Mutating a minibinder against Spore-associated protein A

An aspartate lies on a strand of our target, close to a pair of glycines, with loops to either side. The target is Spore-associated protein A from an unclassified Streptomyces, and its partner is a 73-residue minibinder. All structures and outcomes here are computed, and none is measured.

Target sequence: MTISPVAHAGGYGCAGNLIDQHRAVAYPGQVLYGYFYLYYDPATGRNCGVMVSNTDGGSGVSKPMVAGIYVCNTPPGTLCNSASTWDEDAGNYKTFAGPVSVNAAGKCISVGGSIEYAGRKAIVDTDSYHCG

Starting binder: KKVRAKFKYGEVEKESPEKMIKWLEEMIKIVEDILEKNPNASQELKDFLEELLENFYEVRFDYKKEAIRRNNQ

Modelled complex:
Amino acid sequence: MTISPVAHAGGYGCAGNLIDQHRAVAYPGQVLYGYFYLYYDPATGRNCGVMVSNTDGGSGVSKPMVAGIYVCNTPPGTLCNSASTWDEDAGNYKTFAGPVSVNAAGKCISVGGSIEYAGRKAIVDTDSYHCG
Amino acid sequence: KKVRAKFKYGEVEKESPEKMIKWLEEMIKIVEDILEKNPNASQELKDFLEELLENFYEVRFDYKKEAIRRNNQ
Repeated sequence: MTISPVAHAGGYGCAGNLIDQHRAVAYPGQVLYGYFYLYYDPATGRNCGVMVSNTDGGSGVSKPMVAGIYVCNTPPGTLCNSASTWDEDAGNYKTFAGPVSVNAAGKCISVGGSIEYAGRKAIVDTDSYHCG
Repeated sequence: KKVRAKFKYGEVEKESPEKMIKWLEEMIKIVEDILEKNPNASQELKDFLEELLENFYEVRFDYKKEAIRRNNQ
């Protein structure tokens, strides 16, 4: 394989292309614990996400992790506190939570999740976005 | 009358996730504005404010998820 798994179509059980990513940082000091990766599969119309921990975020250590993806009823740029459907994965994981996926054709989504490690918790929680 | 459970998730979560989200958004904006407008603040103050933000982000995410679950009943 001539490219990394993250750069190639799909990853962590998600199909499609990487279209966005979000840093999961813990405070204080804004320590990077990992990333939420968002994929879109044009063959199925599905958005798929995964929360992946890095070394500082305890990759390899079983710890509470959450990944979630929500089809928002709220306008873009606003909190997604109403959703028509969603998918969530929460558990004690060593490397990643997810994949979580939804079909959001013509609608907005929100993605989010958390990594809890070393007494801190890194949070990702987007407003309604990627409307299309 | 005072709200009993400030950040006690069990009691407040059951009664008013939408009200708590609104309050959390106001508090987040206040703290973010303070950090933005005071880049020369001491590291101690920045650390405290960032810890406060971490707690607010976590609790907001939890209440967002609760609001979504209630709306699908």

The binder lays its second helix across the site. At one end, binder E50 meets the target loop around Y27 and P28. In the middle, binder R60 and K64 pair with that aspartate, target D125, while binder F61 covers target G112 and G113. At the far end, binder I68 rests against target Y70 and W86. Each round mutates the working design, meaning the best binder so far.

1. What happens when E50D shortens an acid early in the second helix? Result: The prediction is essentially unchanged, and the starting design stays. Glutamate lies against target Y27 and P28 and hydrogen-bonds to Q30 and the G29 backbone. Aspartate keeps only the Q30 bond, which suggests that the longer reach is dispensable here.

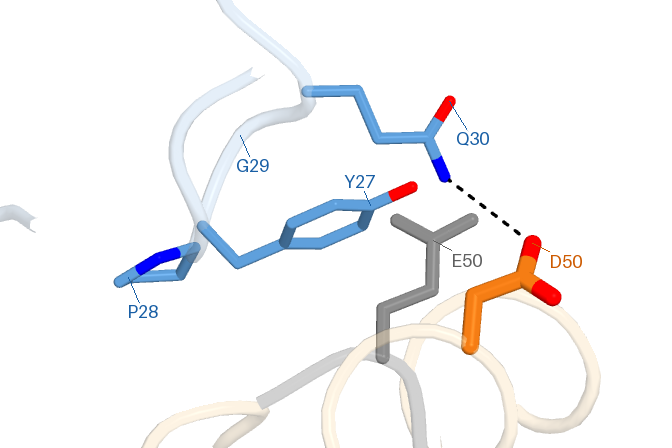
E50D beside target Y27, P28, G29 and Q30, with the old side chain gray, the new one orange and target residues blue. These views use one predicted model apiece and draw its polar contacts as dashes; the discussion ignores those that don't recur across predictions.

2. How do E58D, I68M and N72M fare together along the same helix? Result: They come out level in the prediction and are set aside. The shorter acid keeps its salt bridge to target K121. Binder M68 covers the isoleucine's patch and adds target C80, while binder M72 stays on target W86 and adds S84. Binder K65 gains a salt bridge and R60 loses one, so the changes may offset each other.

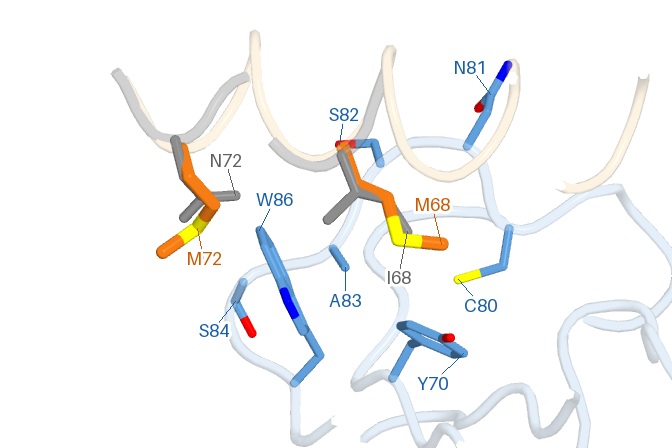
I68M and N72M with target Y70, C80 through S84, and W86.

3. What if R60N puts a short, neutral amide in the middle of the helix? Result: A large predicted loss follows, so arginine stays. Its long, positive side chain forms a salt bridge with target D125, which asparagine cannot do. The variant cannot be placed reliably on the target, however, and round 2 loses that bridge at no net cost, so the bridge is probably only part of the explanation.

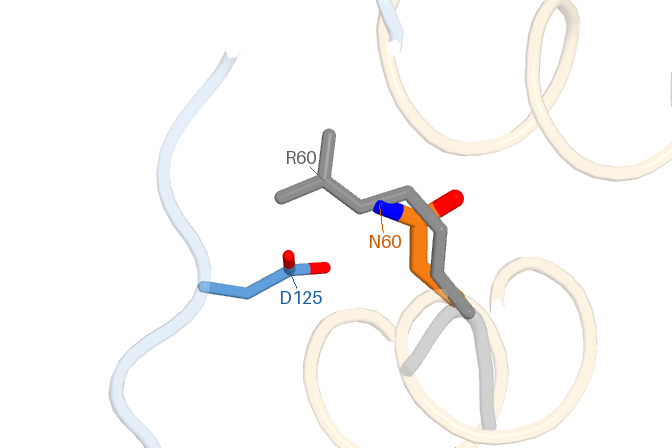
R60N with target D125.

4. What does K14Q do, on the binder's second strand? Result: It outperforms the starting binder in silico and enters the working design. Neither lysine nor glutamine makes lasting contact with the target. The mutation removes a positive charge, but the contacts do not explain the gain.

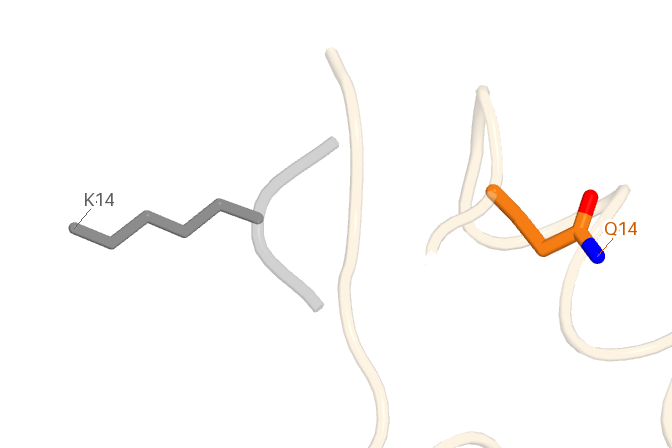
K14Q, with the old binder laid onto the new pose and no target residue near enough to draw.

5. Suppose Y57D trades a mid-helix aromatic ring for a small acid: what follows? Result: The mutation is predicted to weaken binding and is not kept. Tyrosine leans on target Y27 and I123, whereas aspartate only grazes them. Binder R60 gains a salt bridge to target D127, but in this design that apparently does not repay the lost nonpolar contact.

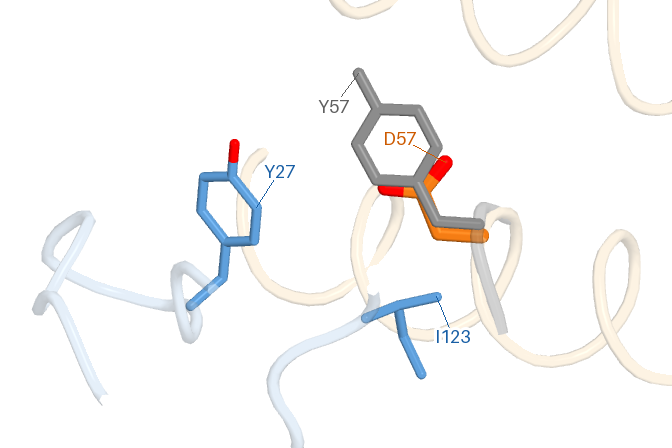
Y57D with target Y27 and I123.

6. What comes of E25I in the first helix, with E58M and K64Y in the second? Result: The trio falls far behind in the prediction and is dropped. Binder I25 gains contact with target L79, but the other mutations remove the salt bridges to target K121 and D125. Binder Y64 still hydrogen-bonds to target S110, yet loses the lysine's contact with target Y70 and L79. Lost charge pairing is a plausible cause, though no mutation is isolated.

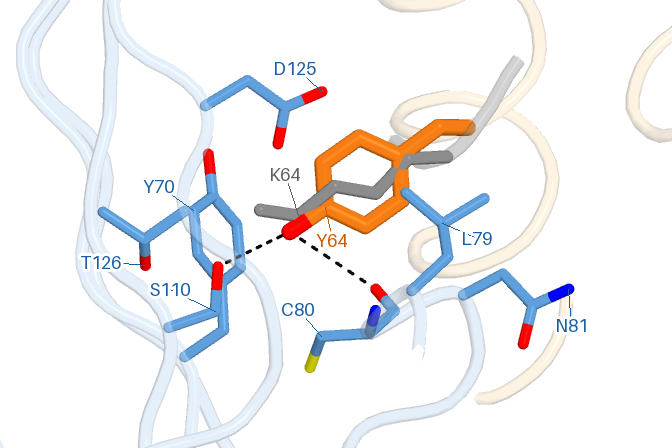
K64Y among target Y70, L79, C80, N81, S110, D125 and T126.

7. And how about K64R, K65D and A67L, clustered within one helical turn? Result: The predicted effect is negative, and none is retained. Arginine preserves the bridge to target D125 but lacks lysine's hydrogen bond to target S110. Binder D65 brings a negative charge close to target E88, while leucine touches target N81 as alanine does. Binder F61 also leaves the target glycines, so both repulsion and poorer fit may contribute.

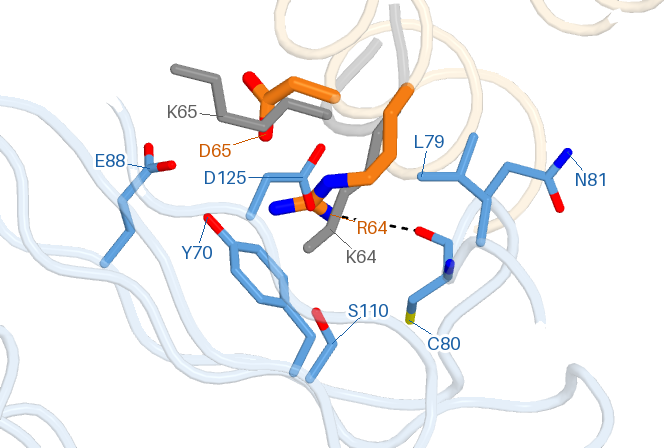
K64R and K65D with target residues including Y70, E88, S110 and D125.

8. What does I68P do near the end of the second helix? Result: It is predicted to weaken binding greatly, so isoleucine remains. That side chain nestles among target Y70, N81, S82, A83 and W86, whereas the proline variant yields no dependable model of the complex. Proline lacks the backbone NH that helical hydrogen bonding requires, so it probably disturbs the helix as well as the nonpolar fit.

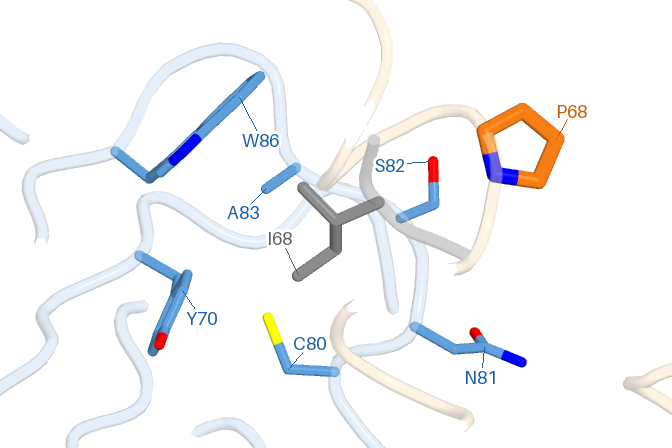
I68P laid onto the earlier design's pose, with target Y70, C80 through A83, and W86.

9. What happens when F61Y adds a hydroxyl to the central ring? Result: There is no clear predicted change, and phenylalanine stays. Both rings cover target G112, G113, I123 and D125. Tyrosine adds hydrogen bonds to target Y70 and the G113 backbone, but these may merely repay the cost of taking a hydroxyl out of water.

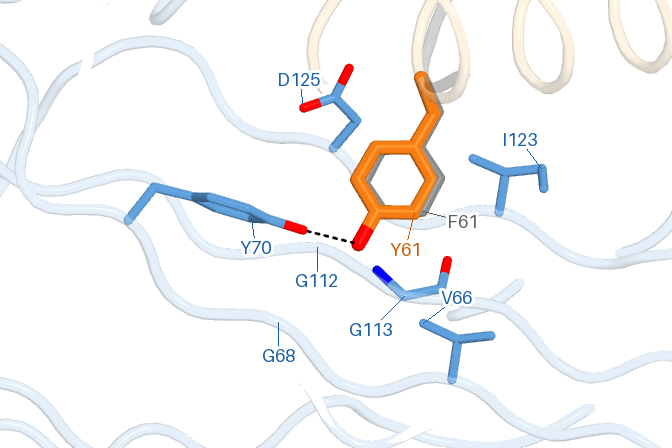
F61Y with target residues including Y70, G112, G113, I123 and D125.

10. How does the charge reversal E58R play out? Result: It ties with the working design in silico and is not adopted. Arginine gives up glutamate's salt bridge to target K121 but still touches I123, and binder R60 picks up a bridge to target D127. The pairing with target K121 therefore appears expendable.

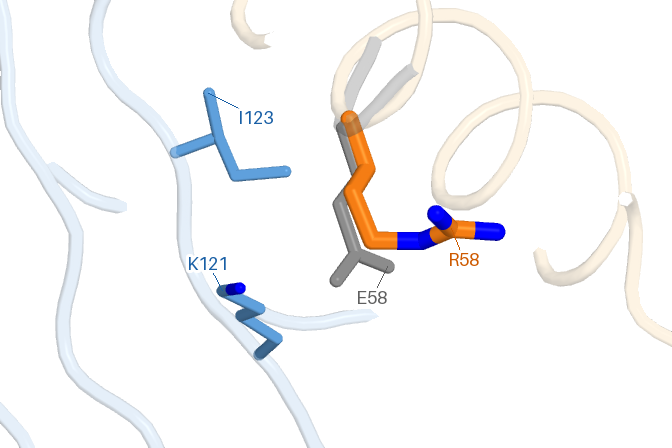
E58R with target K121 and I123.

11. What about E50Y and E51I at one end of the interface, with N71H at the other? Result: The set underperforms in silico and is discarded. Tyrosine touches target Y27 but loses glutamate's hydrogen bonds to target G29 and Q30 and its contact with P28. Binder I51 stays against target P28, and binder H71 gains a hydrogen bond to target S82. Losing the acid's bonds may matter, but the effects cannot be separated.

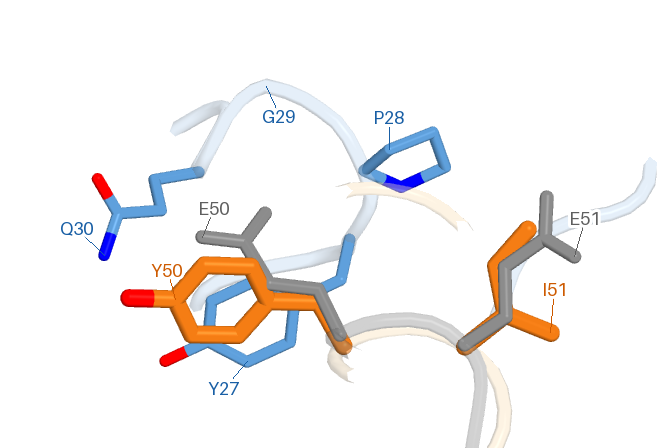
E50Y and E51I beside target Y27, P28, G29 and Q30.

12. Where do E50D, E51L and K64N take us? Result: They bring a large predicted loss, and the working design stands. Asparagine hydrogen-bonds to the target C80 backbone but lacks lysine's links to target D125, S110 and Y70. Binder L51 lets go of target P28. Since E50D alone is neutral in round 1, suspicion falls on the other mutations, especially K64N, without proof.

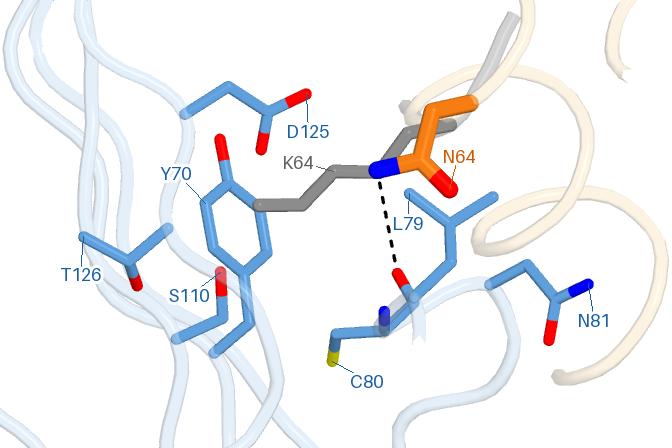
K64N among target Y70, L79, C80, N81, S110, D125 and T126.

13. What follows from E44D, near the start of the second helix? Result: The predicted effect is neutral, and glutamate is kept. Neither acid engages the target consistently, and the charge is the same. Binder E51 loses contact with target P28 at no evident cost.

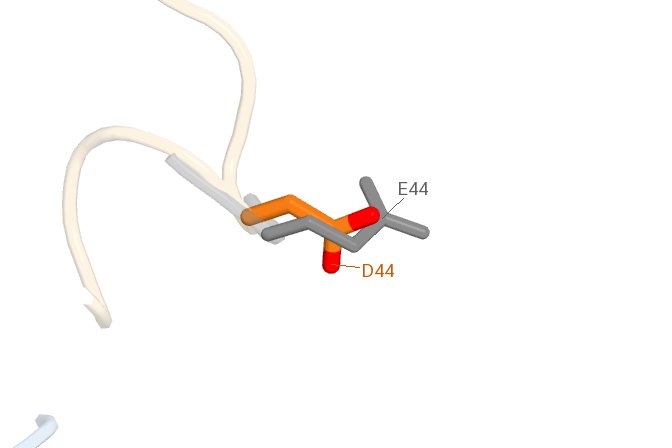
E44D, with no target residue near enough to draw.

14. What if I21F enlarges a nonpolar side chain on the first helix? Result: The prediction hardly moves, so the mutation is left out. Phenylalanine keeps isoleucine's contact with target L79 and extends to N81. Meanwhile, binder K64 sits less closely against target L79 and D125, so one contact may simply be traded for another.

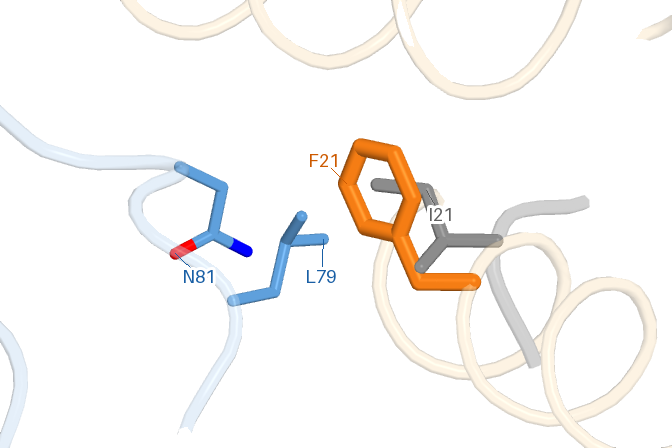
I21F with target L79 and N81.

15. How does the second helix respond to D47W, R60D and R69Q? Result: The predicted effect is strongly negative, and all are rejected. Tryptophan rests on target P28 as aspartate does. Binder D60 sets an acid beside target D125, and binder Q69 gives up the salt bridge to target E88. Repulsion at position 60 is a likely contributor, consistent with the preference for arginine in round 3, though the other mutations may share the blame.

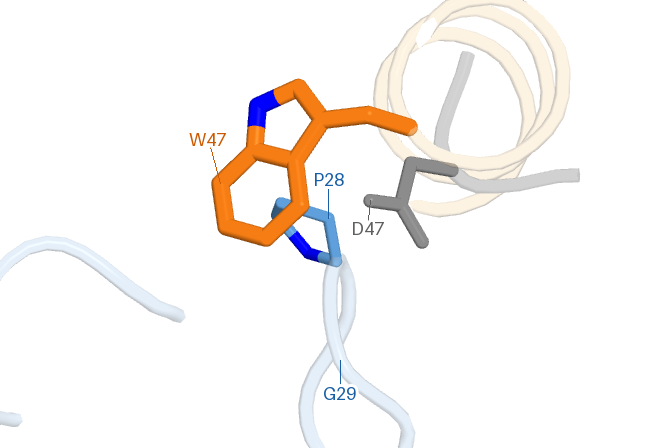
D47W with target P28 and G29.

16. What do F56H, F61W and A67S do together on that helix? Result: They come out ahead in the prediction, and all join the working design. Tryptophan keeps phenylalanine's contacts with target G112, G113, I123 and D125 and also reaches Y70. Glycines have no side chains, so they plausibly leave room for a broad ring. Binder position 56 stays off the target, and position 67 still touches target N81. The tryptophan is a tempting explanation, but the credit belongs to the set.

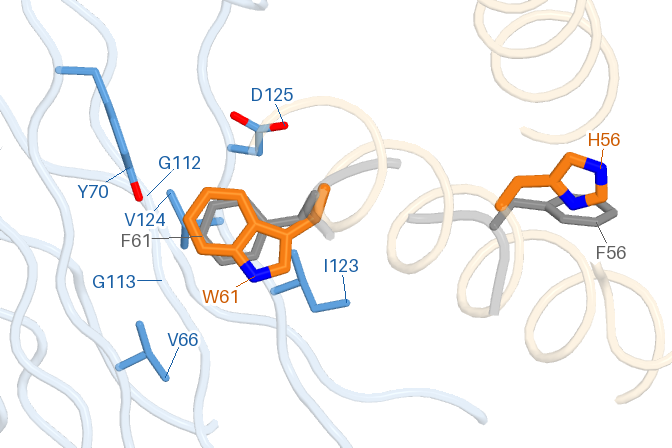
F61W and F56H with target residues including Y70, G112, G113, I123 and D125.

17. What happens when I68V trims one carbon from the side chain? Result: The designs perform alike in silico, and isoleucine stays. Valine reaches the same target residues, Y70, N81, S82, A83 and W86. Together with the methionine in round 2, this suggests that the patch accepts nonpolar side chains of several sizes, provided they leave the helix intact.

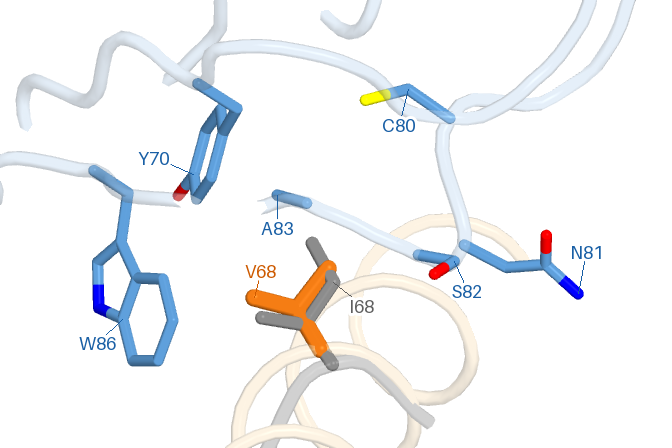
I68V with target Y70, C80 through A83, and W86.

18. How does E25D, a shorter acid on the first helix, compare? Result: It gives neither a predicted gain nor a loss and is passed over. Glutamate sits near the like charge of target D127, and aspartate withdraws from the target. Any relief may be offset by binder R60 losing its bridge to target D125.

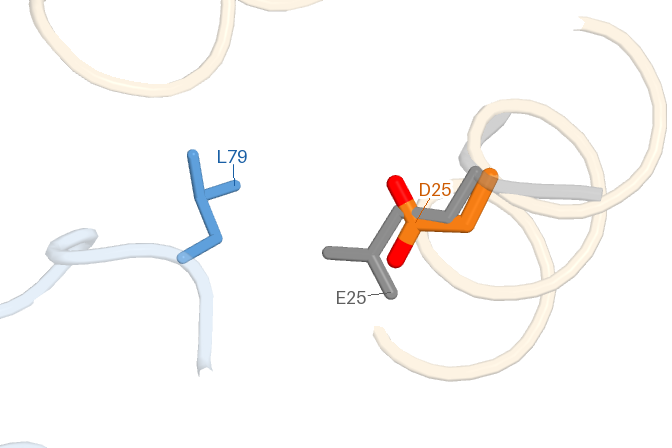
E25D with target L79.

19. What does Y57D do in a binder that now carries H56, W61 and S67? Result: Here it is predicted to strengthen binding, and it is kept. Tyrosine touches target Y27, whereas aspartate lies against target I123 and binder L53 takes over the Y27 contact. Binder R60 adds a hydrogen bond to the target D125 backbone, binder Y63 meets target L79, and binder E25 no longer crowds target D127. The reversal from round 5 may arise because the tyrosine has already lost target I123 in round 16, leaving less to sacrifice.

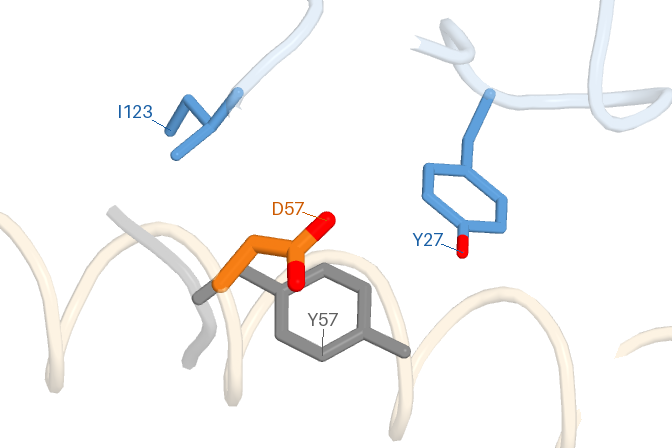
Y57D with target Y27 and I123.

The best design overall carries K14Q, F56H, Y57D, F61W and A67S. It comes out far ahead of the start in the prediction, and its interface is modelled with confidence.

Final binder: KKVRAKFKYGEVEQESPEKMIKWLEEMIKIVEDILEKNPNASQELKDFLEELLENHDEVRWDYKKESIRRNNQ

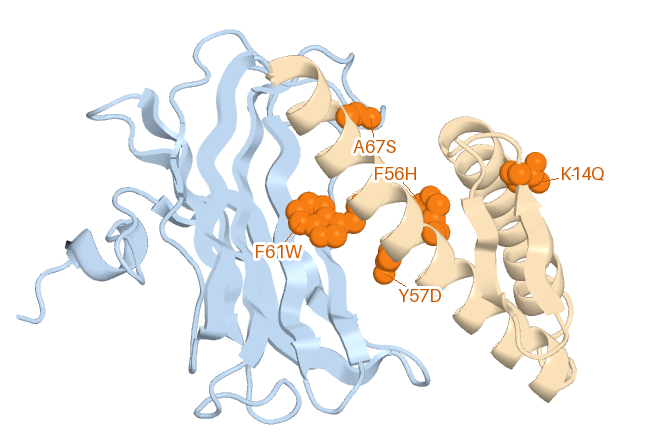
The whole final complex, with the target pale blue, the binder pale orange and side chains that differ from the start as orange spheres.

So what does this target want? The predictions favor a helix that presents positive side chains to target D125. Arginine suits binder position 60, where it also reaches target D127, and lysine suits position 64, where it also hydrogen-bonds to target S110, although that lysine is only ever replaced alongside other mutations. They favor an aromatic ring at binder position 61 over the target glycines, tryptophan in the best design, and a nonpolar side chain at 68 against target Y70 and W86.

Toward the edges, the best design keeps an acid at binder position 50 for hydrogen bonds around target Q30, and arginine at 69 opposite target E88. Binder position 58 tolerates either charge, while the preference at 57 depends on the surrounding sequence. The predictions argue against proline within the helix, neutral replacements for binder R60 or K64, and acids placed directly against target D125 or E88.